Substitutions in a nanobody against an Alteromonadales phosphatase

The target, a phosphatase from Alteromonadales: MPKMLFSIVALITLITTAQASDHGLNTPLPGLKNYQVNNSKMVSSGLPTKNHFEKLKSLGVNKVVDLIPGDRSEQRSLMNSMQLTYHNIAVEWENPTLENFQDYVAIMQQYEQSDGVILTHCRLNWRGAVFTYLYQITHLKTPEEKAKQEMLAIWQPNETWQRFIDDVLAQY

The starting nanobody, numbered sequentially along its chain: QVQLVESGGGLVQAEGSLRLSCLVSGDISSWLMMGWYRQAPGKQREFVARILFNGRIEYADSVRGRFTISKDNSKKTLYLQMGSLQPEDTAVYYCRLFGFQAYWGQGTQVTVSS

The predicted pose of the binder on its target:
């Protein structure tokens, strides 16, 4: 009698632990351009509104990586007011660089052991799709076919961005 | 906001040594990356050395074994000790910090004569 009760409790605990993170992140976010769940700790999207950030925070996002170049002071102020950890990598559309990707890797590795979810965003998730693809295949053991299909579901990289992809992969 | 001031550049004979310094106008202990880059005439800027947030140090292959990066938190200074200098090390050297975003110094000229 007592041994069977212990087994049932252990099984229930394991089942509930295994499912918690993935179901929350797949909640629909109307109006958020190209929202994508890359894994249980990474999501990506186009530029969220304040309401989108509030929803993402309620789903477990606590860190934001913004790939938009230029003056991001308003974004930084919004992130601070919402207590979201914020990093900006100024990824120029016409000239993405290896340095940009190495900054991205440093951010992702800084938070590897942290709780919560990291959002990578730009305006349309075109930069974000490439950066999350590259990180998954160079630093996570995500099968390349899966990561590539995620990127291609957002866009087909143009000549400049394909050259950037090739340049990054040449380092790994 | 954040100011980076490099110093220690100059003219040096081949096989000589220099130490570059980068004084940071704020706390130096919390950056994700701190490093040195260089740009030779007619070339793109290239990575030289960096210290990551977890203390790991990385070097470009071309300088490994000859250059040493370090920092002194109390002096708010990042250093690059350059030894066995060769003419191909001639460049403008830039301090770079990355945290919230990237910050660059103005650069210091290093010229290695043969």
């Amino acid at each position: 009698m007592p041994k069977m009760l212990f087994s049932i409790v252990a099984l229930i605990t394991l089942i509930t632990t295994a499912q918690a993170s993935d179901h929350g992140l797949n909640t629909p976010l109307p109006g958020l351009k190209n929202y994508q769940v890359n894994n249980s700790k990474m999501v990506s999207s186009g530029l969220p509104t304040k309401n989108h950030f509030e929803k993402l925070k309620s789903l477990g996002v606590n860190k934001v990586v913004d790939l938009i170049p230029g003056d991001r002071s308003e974004q930084r102020s919004l992130m601070n007011s919402m207590q979201l950890t914020y990093h900006n990598i100024a990824v120029e559309w016409e000239n993405p660089t290896l340095e940009n990707f190495q900054d991205y890797v440093a951010i992702m590795q800084q938070y590897e052991q942290s709780d919560g979810v990291i959002l990578t965003h730009c305006r349309l998730n075109w930069r974000g799709a490439v950066f999350t693809y590259l990180y998954q295949i160079t630093h996570l053991k995500t099968p390349e076919e899966k990561a590539k299909q995620e990127m291609l579901a957002i866009w087909q990289p143009n000549e400049t961005w394909q050259r950037f992809i090739d340049d990054v992969l040449a380092q790994y | 906001q954040v100011q980076l001031v490099e110093s220690g550049g100059g003219l040096v004979q081949a096989e000589g040594s220099l130490r570059l310094s980068c004084l940071v106008s704020g706390d130096i202990s919390s950056w994700l990356m701190m490093g040195w880059y260089r740009q030779a005439p007619g070339k793109q800027r290239e990575f030289v050395a960096r210290i990551l947030f977890n203390g790991r140090i990385e070097y470009a292959d071309s300088v490994r074994g000859r250059f040493t990066i370090s920092k002194d938190n109390s002096k708010k200074t990042l250093y690059l000790q350059m030894g066995s200098l060769q003419p191909e090390d001639t460049a403008v050297y830039y301090c770079r910090l990355f945290g919230f975003q990237a910050y660059w110094g103005q650069g210091t000229q290093v010229t290695v004569s043969s």

No experiment stands behind these structures or binding outcomes; all are computed predictions.

In round 1, putting M33N/F98M into the binder made its predicted affinity fall sharply. M33 in CDR1 had packed against the target's helical D103, and F98 in CDR3 against I89, D103 and I107. Both replacements only grazed the surface. Lost nonpolar packing was the likely cost, though neither substitution could be blamed alone.

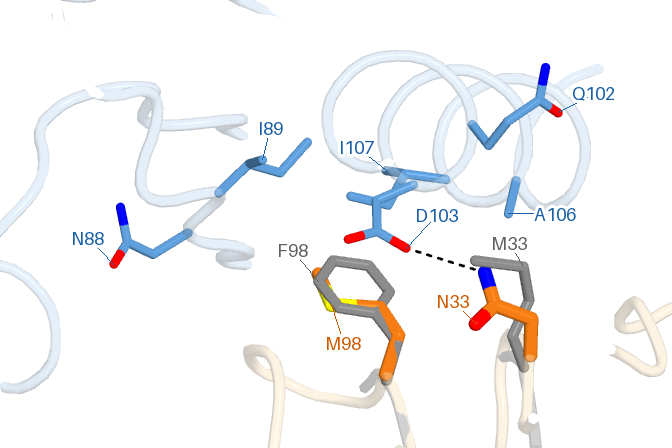
F98M and M33N near the target's I89, D103 and I107, with old side chains gray, new ones orange and target residues blue. These views use one predicted model apiece and draw its polar contacts as dashes; the text counts only contacts that most of the models share.

Round 2 brought L32S/M33N/F100L/Q101H, and the modelled hold on the target became far looser. L32 in CDR1 had rested on the target's H87, I107 and Q110. F100 in CDR3 had lain against R76 and Y86, pairing backbone to backbone with strand residue N88. The variant could not be placed reliably, so its contacts offered no explanation.

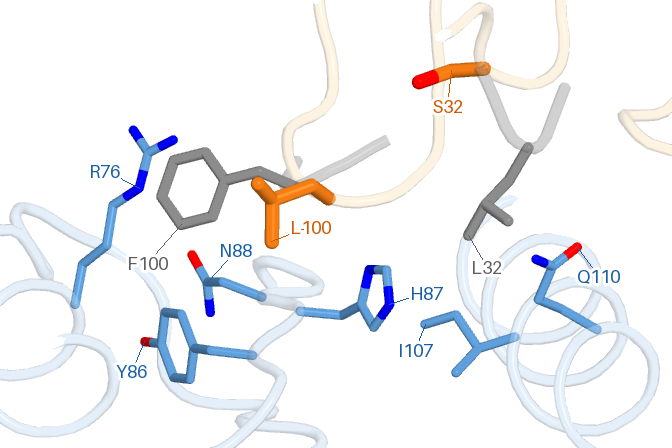
F100L and L32S, laid onto the earlier design's pose, near the target's R76, Y86 and I107.

The R50N/F98Y/G99P/F100M variant of round 3 was expected to bind far less tightly than the starting design. The pose shifted, and CDR2 position 50 lost its hydrogen bond to the target's Q102. Y98 still packed on the helix, but P99 and M100 gave up the backbone bonds to the target's H87 and N88. Proline lacks an amide hydrogen and restricts the backbone, so it may have disrupted that pairing.

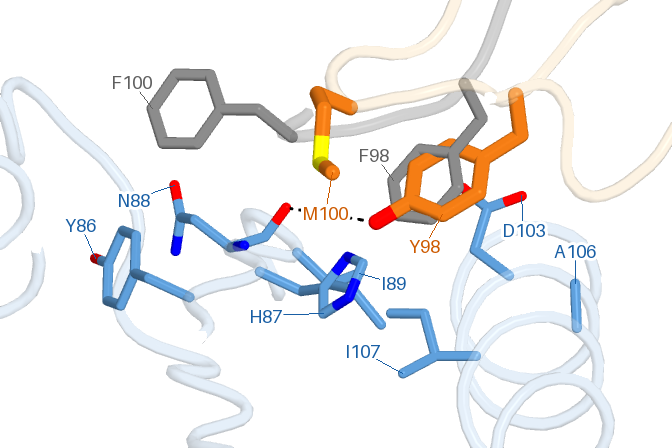
F98Y and F100M near the target's H87, N88, D103 and I107.

In round 4, the predicted consequence of F98L was weakened binding. Phenylalanine had spanned the target's I89, D103 and I107, whereas leucine packed only on D103. In this setting, the smaller side chain apparently left the isoleucines poorly covered.

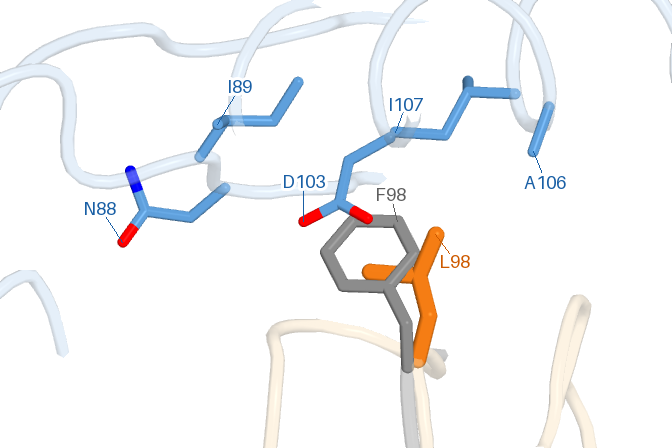
F98L near the target's I89, D103 and I107.

The computed call for L32V in round 5 was a gain in binding. Leucine had reached across the target's H87, I107 and Q110, while valine settled on A106 and I107. A compact, branched side chain seemed to fit this nonpolar patch of helix better. L32V became the best design so far.

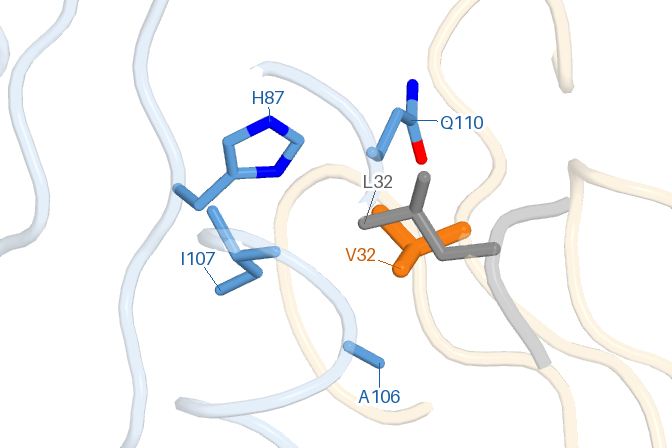
L32V near the target's H87, A106, I107 and Q110.

In round 6, F98H/F100L greatly decreased the binder's predicted affinity. H98 kept much of the phenylalanine's packing and hydrogen-bonded to the target's D103 and the N88 backbone. L100 kept its backbone pairing but lost Y86. Meanwhile the binder's V32 came off A106 and I107, and M33 came off D103. The new polar bonds apparently did not repay the lost packing.

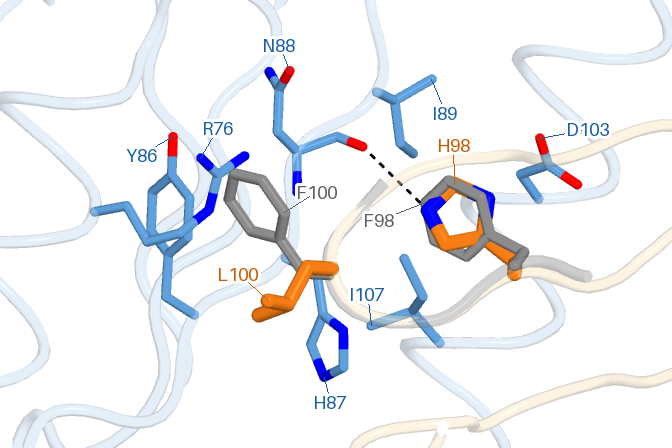
F98H and F100L near the target's Y86, N88, D103 and I107.

With W31F/R96M/F98E/F100I in round 7, predicted affinity fell. R96 in CDR3 had formed salt bridges with the target's E99 and D103, which neutral methionine could not do. The binder adopted a different pose, with E98 pairing with the target's R123 and I100 lying on W93 and W126. Removing a positive charge and adding a negative one near an acidic patch plausibly disfavored the original site.

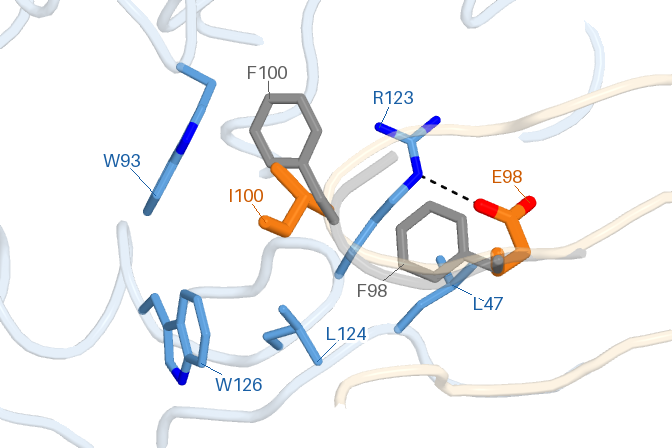
F100I and F98E near the target's W93, R123 and W126, with the old binder laid onto the new pose.

The substitution in round 8 was V32A, and the modelled hold became far looser. No dependable pose emerged. Alanine was presumably too small to cover the target's A106 and I107 as valine had, so trimming position 32 helped only up to a point.

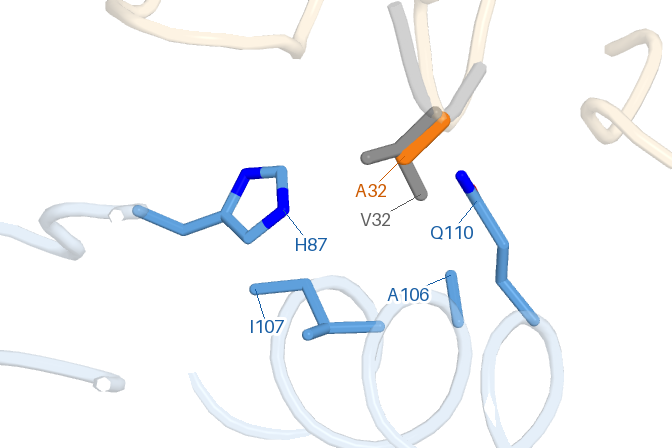
V32A, laid onto the earlier design's pose, near the target's A106 and I107.

The F98L/A102V variant of round 9 was expected to bind more tightly than the best design so far. L98 gave up the target's N88 and I89 but packed on both D103 and I107. V102 in CDR3 brushed N88 and D103, where alanine had made no lasting contact. F98L alone had done worse in round 4, so leucine's fit probably depended on V32, V102 or both. The pair was carried forward alongside L32V.

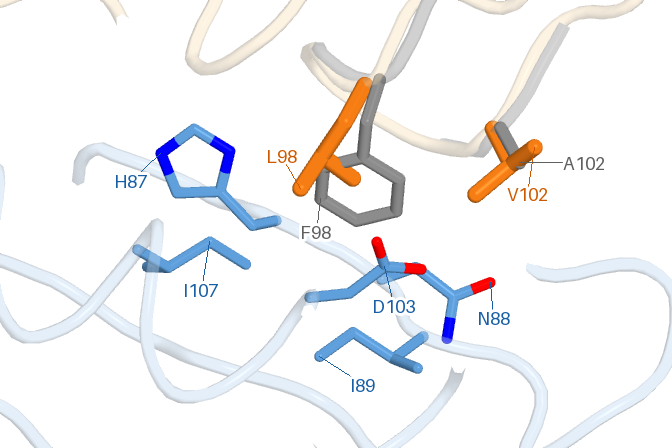
F98L and A102V near the target's N88, D103 and I107.

In round 10, G99K/F100D left predicted binding about the same. The backbone bonds to the target's H87 and N88 survived. D100 traded aromatic packing on R76 and Y86 for a salt bridge with R76, to which the binder's Q101 also hydrogen-bonded. The exchange seemed roughly even, and the pair was not kept.

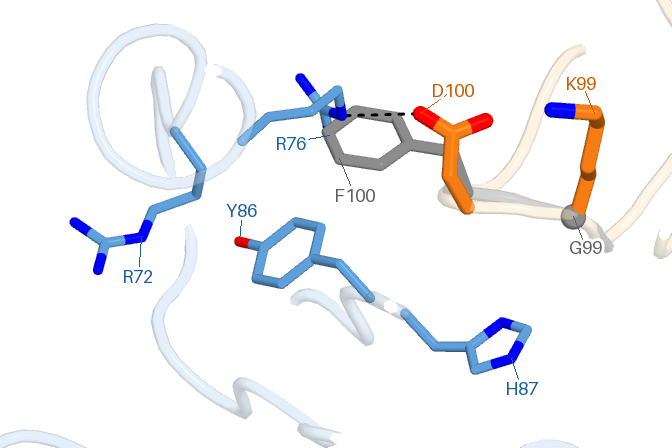
F100D and G99K near the target's R76, Y86 and H87.

The computed call for F100L/V102P in round 11 was a large loss. L100 merely skimmed the target's R76 and strand, without the backbone bond to N88, and the binder's M33 lost its packing on D103. P102 made the same faint contacts as valine. Since leucine had kept the backbone bond in round 6, proline may have distorted the loop.

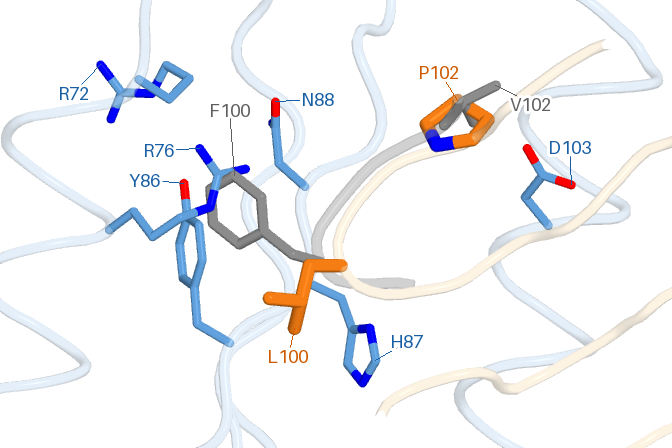
F100L and V102P near the target's R76, Y86, N88 and D103.

In round 12, L98H on its own greatly decreased predicted affinity. Histidine again hydrogen-bonded to the target's D103 and the N88 backbone, but it lost leucine's contact with I107, and the binder's M33 came away from D103 and A106. As in round 6, a polar ring here seemed to unsettle the neighboring packing.

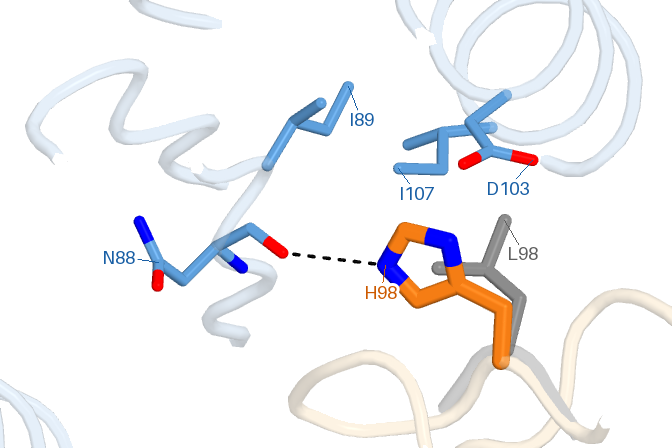
L98H near the target's N88, D103 and I107.

When F53Y/R96Y went into the binder in round 13, predicted affinity dropped. Y53 in CDR2 rested on the target's Q110 just as phenylalanine had. Y96, however, only grazed D103, without arginine's salt bridges to E99 and D103, and framework residue Y37 lost its hydrogen bond to E99. The missing positive charge was the likelier cause.

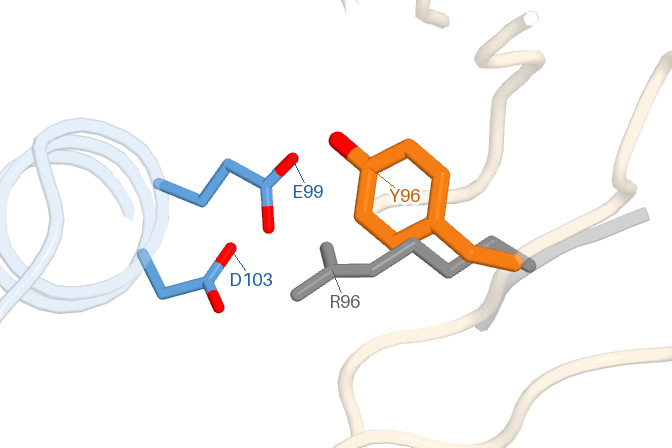
R96Y near the target's E99 and D103.

Round 14 brought S30G/F53W/G99Y/F100T, and the modelled hold became tighter. W53 covered the target's Q109 as well as Q110, while G30 in CDR1 made only glancing contacts. Y99 and T100 preserved the backbone bonds to H87 and N88, although the aromatic packing at position 100 was gone. Hydrogen bonds appeared from the binder's W31 backbone to Q110 and from its Q101 to R76. No single substitution could take the credit, and all four were carried forward.

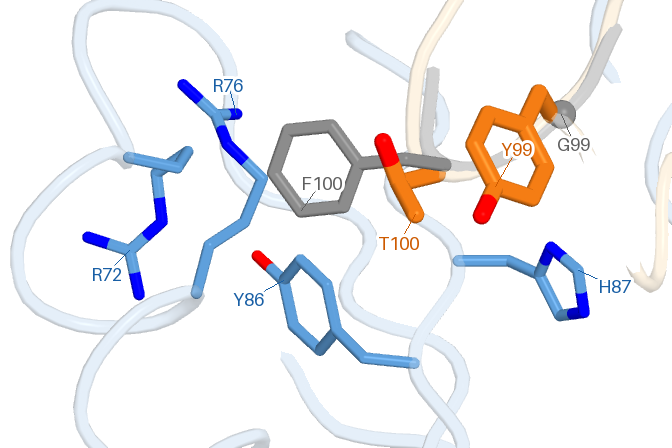
F100T and G99Y near the target's R76, Y86 and H87.

The M33I/R56V/Y99K/T100D variant of round 15 was expected to bind about as well as the best design so far. I33 kept the target's A106 but lost D103, and V56 in CDR2 gave up a faint contact with Q109. K99 and D100 held the backbone bonds, with D100 adding a salt bridge to R76. As in round 10, that salt bridge came with no net gain, and the set was not kept.

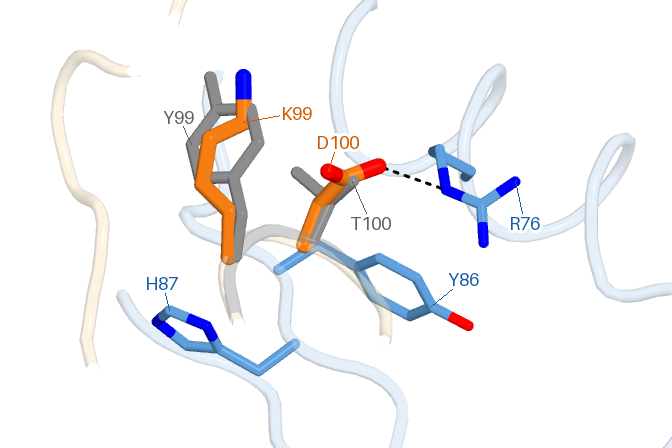
T100D and Y99K near the target's R76, Y86 and H87.

In round 16, the predicted consequence of W53L was essentially preserved binding. Leucine still packed on the target's Q110 but lost Q109, suggesting that tryptophan's extra reach contributed little. W53 stayed.

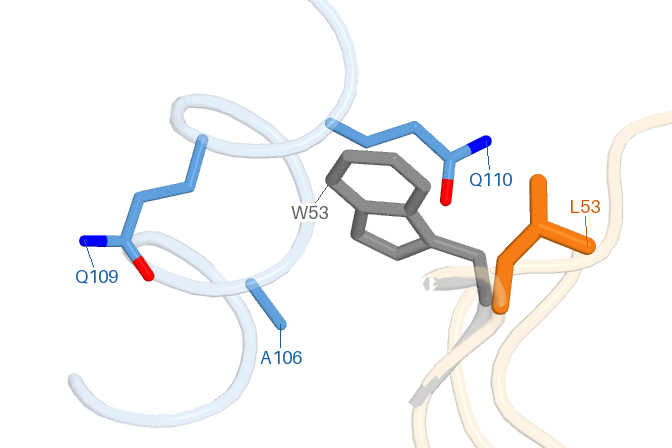
W53L near the target's Q109 and Q110.

The best design overall came from round 14 and carried S30G/L32V/F53W/F98L/G99Y/F100T/A102V. It was predicted to bind far better than the start, with a confidently modelled interface.

Its sequence: QVQLVESGGGLVQAEGSLRLSCLVSGDISGWVMMGWYRQAPGKQREFVARILWNGRIEYADSVRGRFTISKDNSKKTLYLQMGSLQPEDTAVYYCRLLYTQVYWGQGTQVTVSS

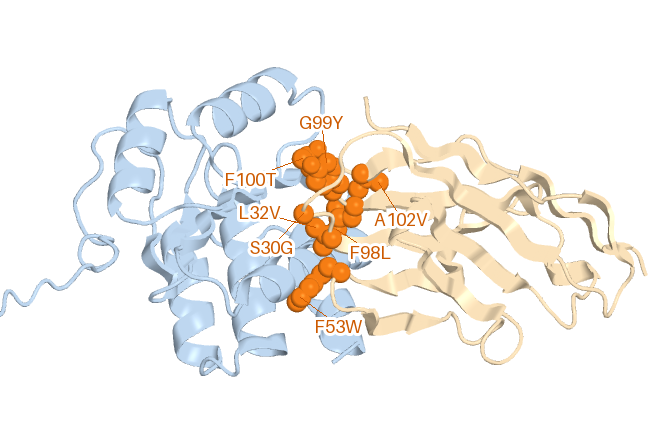
The whole final complex, with the target pale blue, the binder pale orange and side chains that differ from the start as orange spheres.

The predictions favor a binder that packs against the target's helix from E99 to Q110 while pairing with the strand at H87 and N88. Nonpolar side chains at binder positions 32, 33 and 98 cover the target's D103, A106 and I107. Valine suited position 32 better than leucine or alanine, and methionine or isoleucine served at 33. Position 98 took phenylalanine, or leucine in the company of V32 and V102. The target's acidic E99 and D103 call for arginine at binder position 96, with the binder's Y37 also bonding to E99.

Binder positions 99 and 100 appear to work mainly through their backbones, accepting glycine, tyrosine or lysine at 99 and phenylalanine, threonine or aspartate at 100. Position 53 tolerates tryptophan or leucine against the target's Q110. The predictions argue against histidine at 98, even with its added hydrogen bonds, and against alanine at 32. Asparagine at 33, leucine at 100, proline at 99 or 102 and replacements for R96 also appeared only in designs predicted to bind worse, though always alongside other substitutions.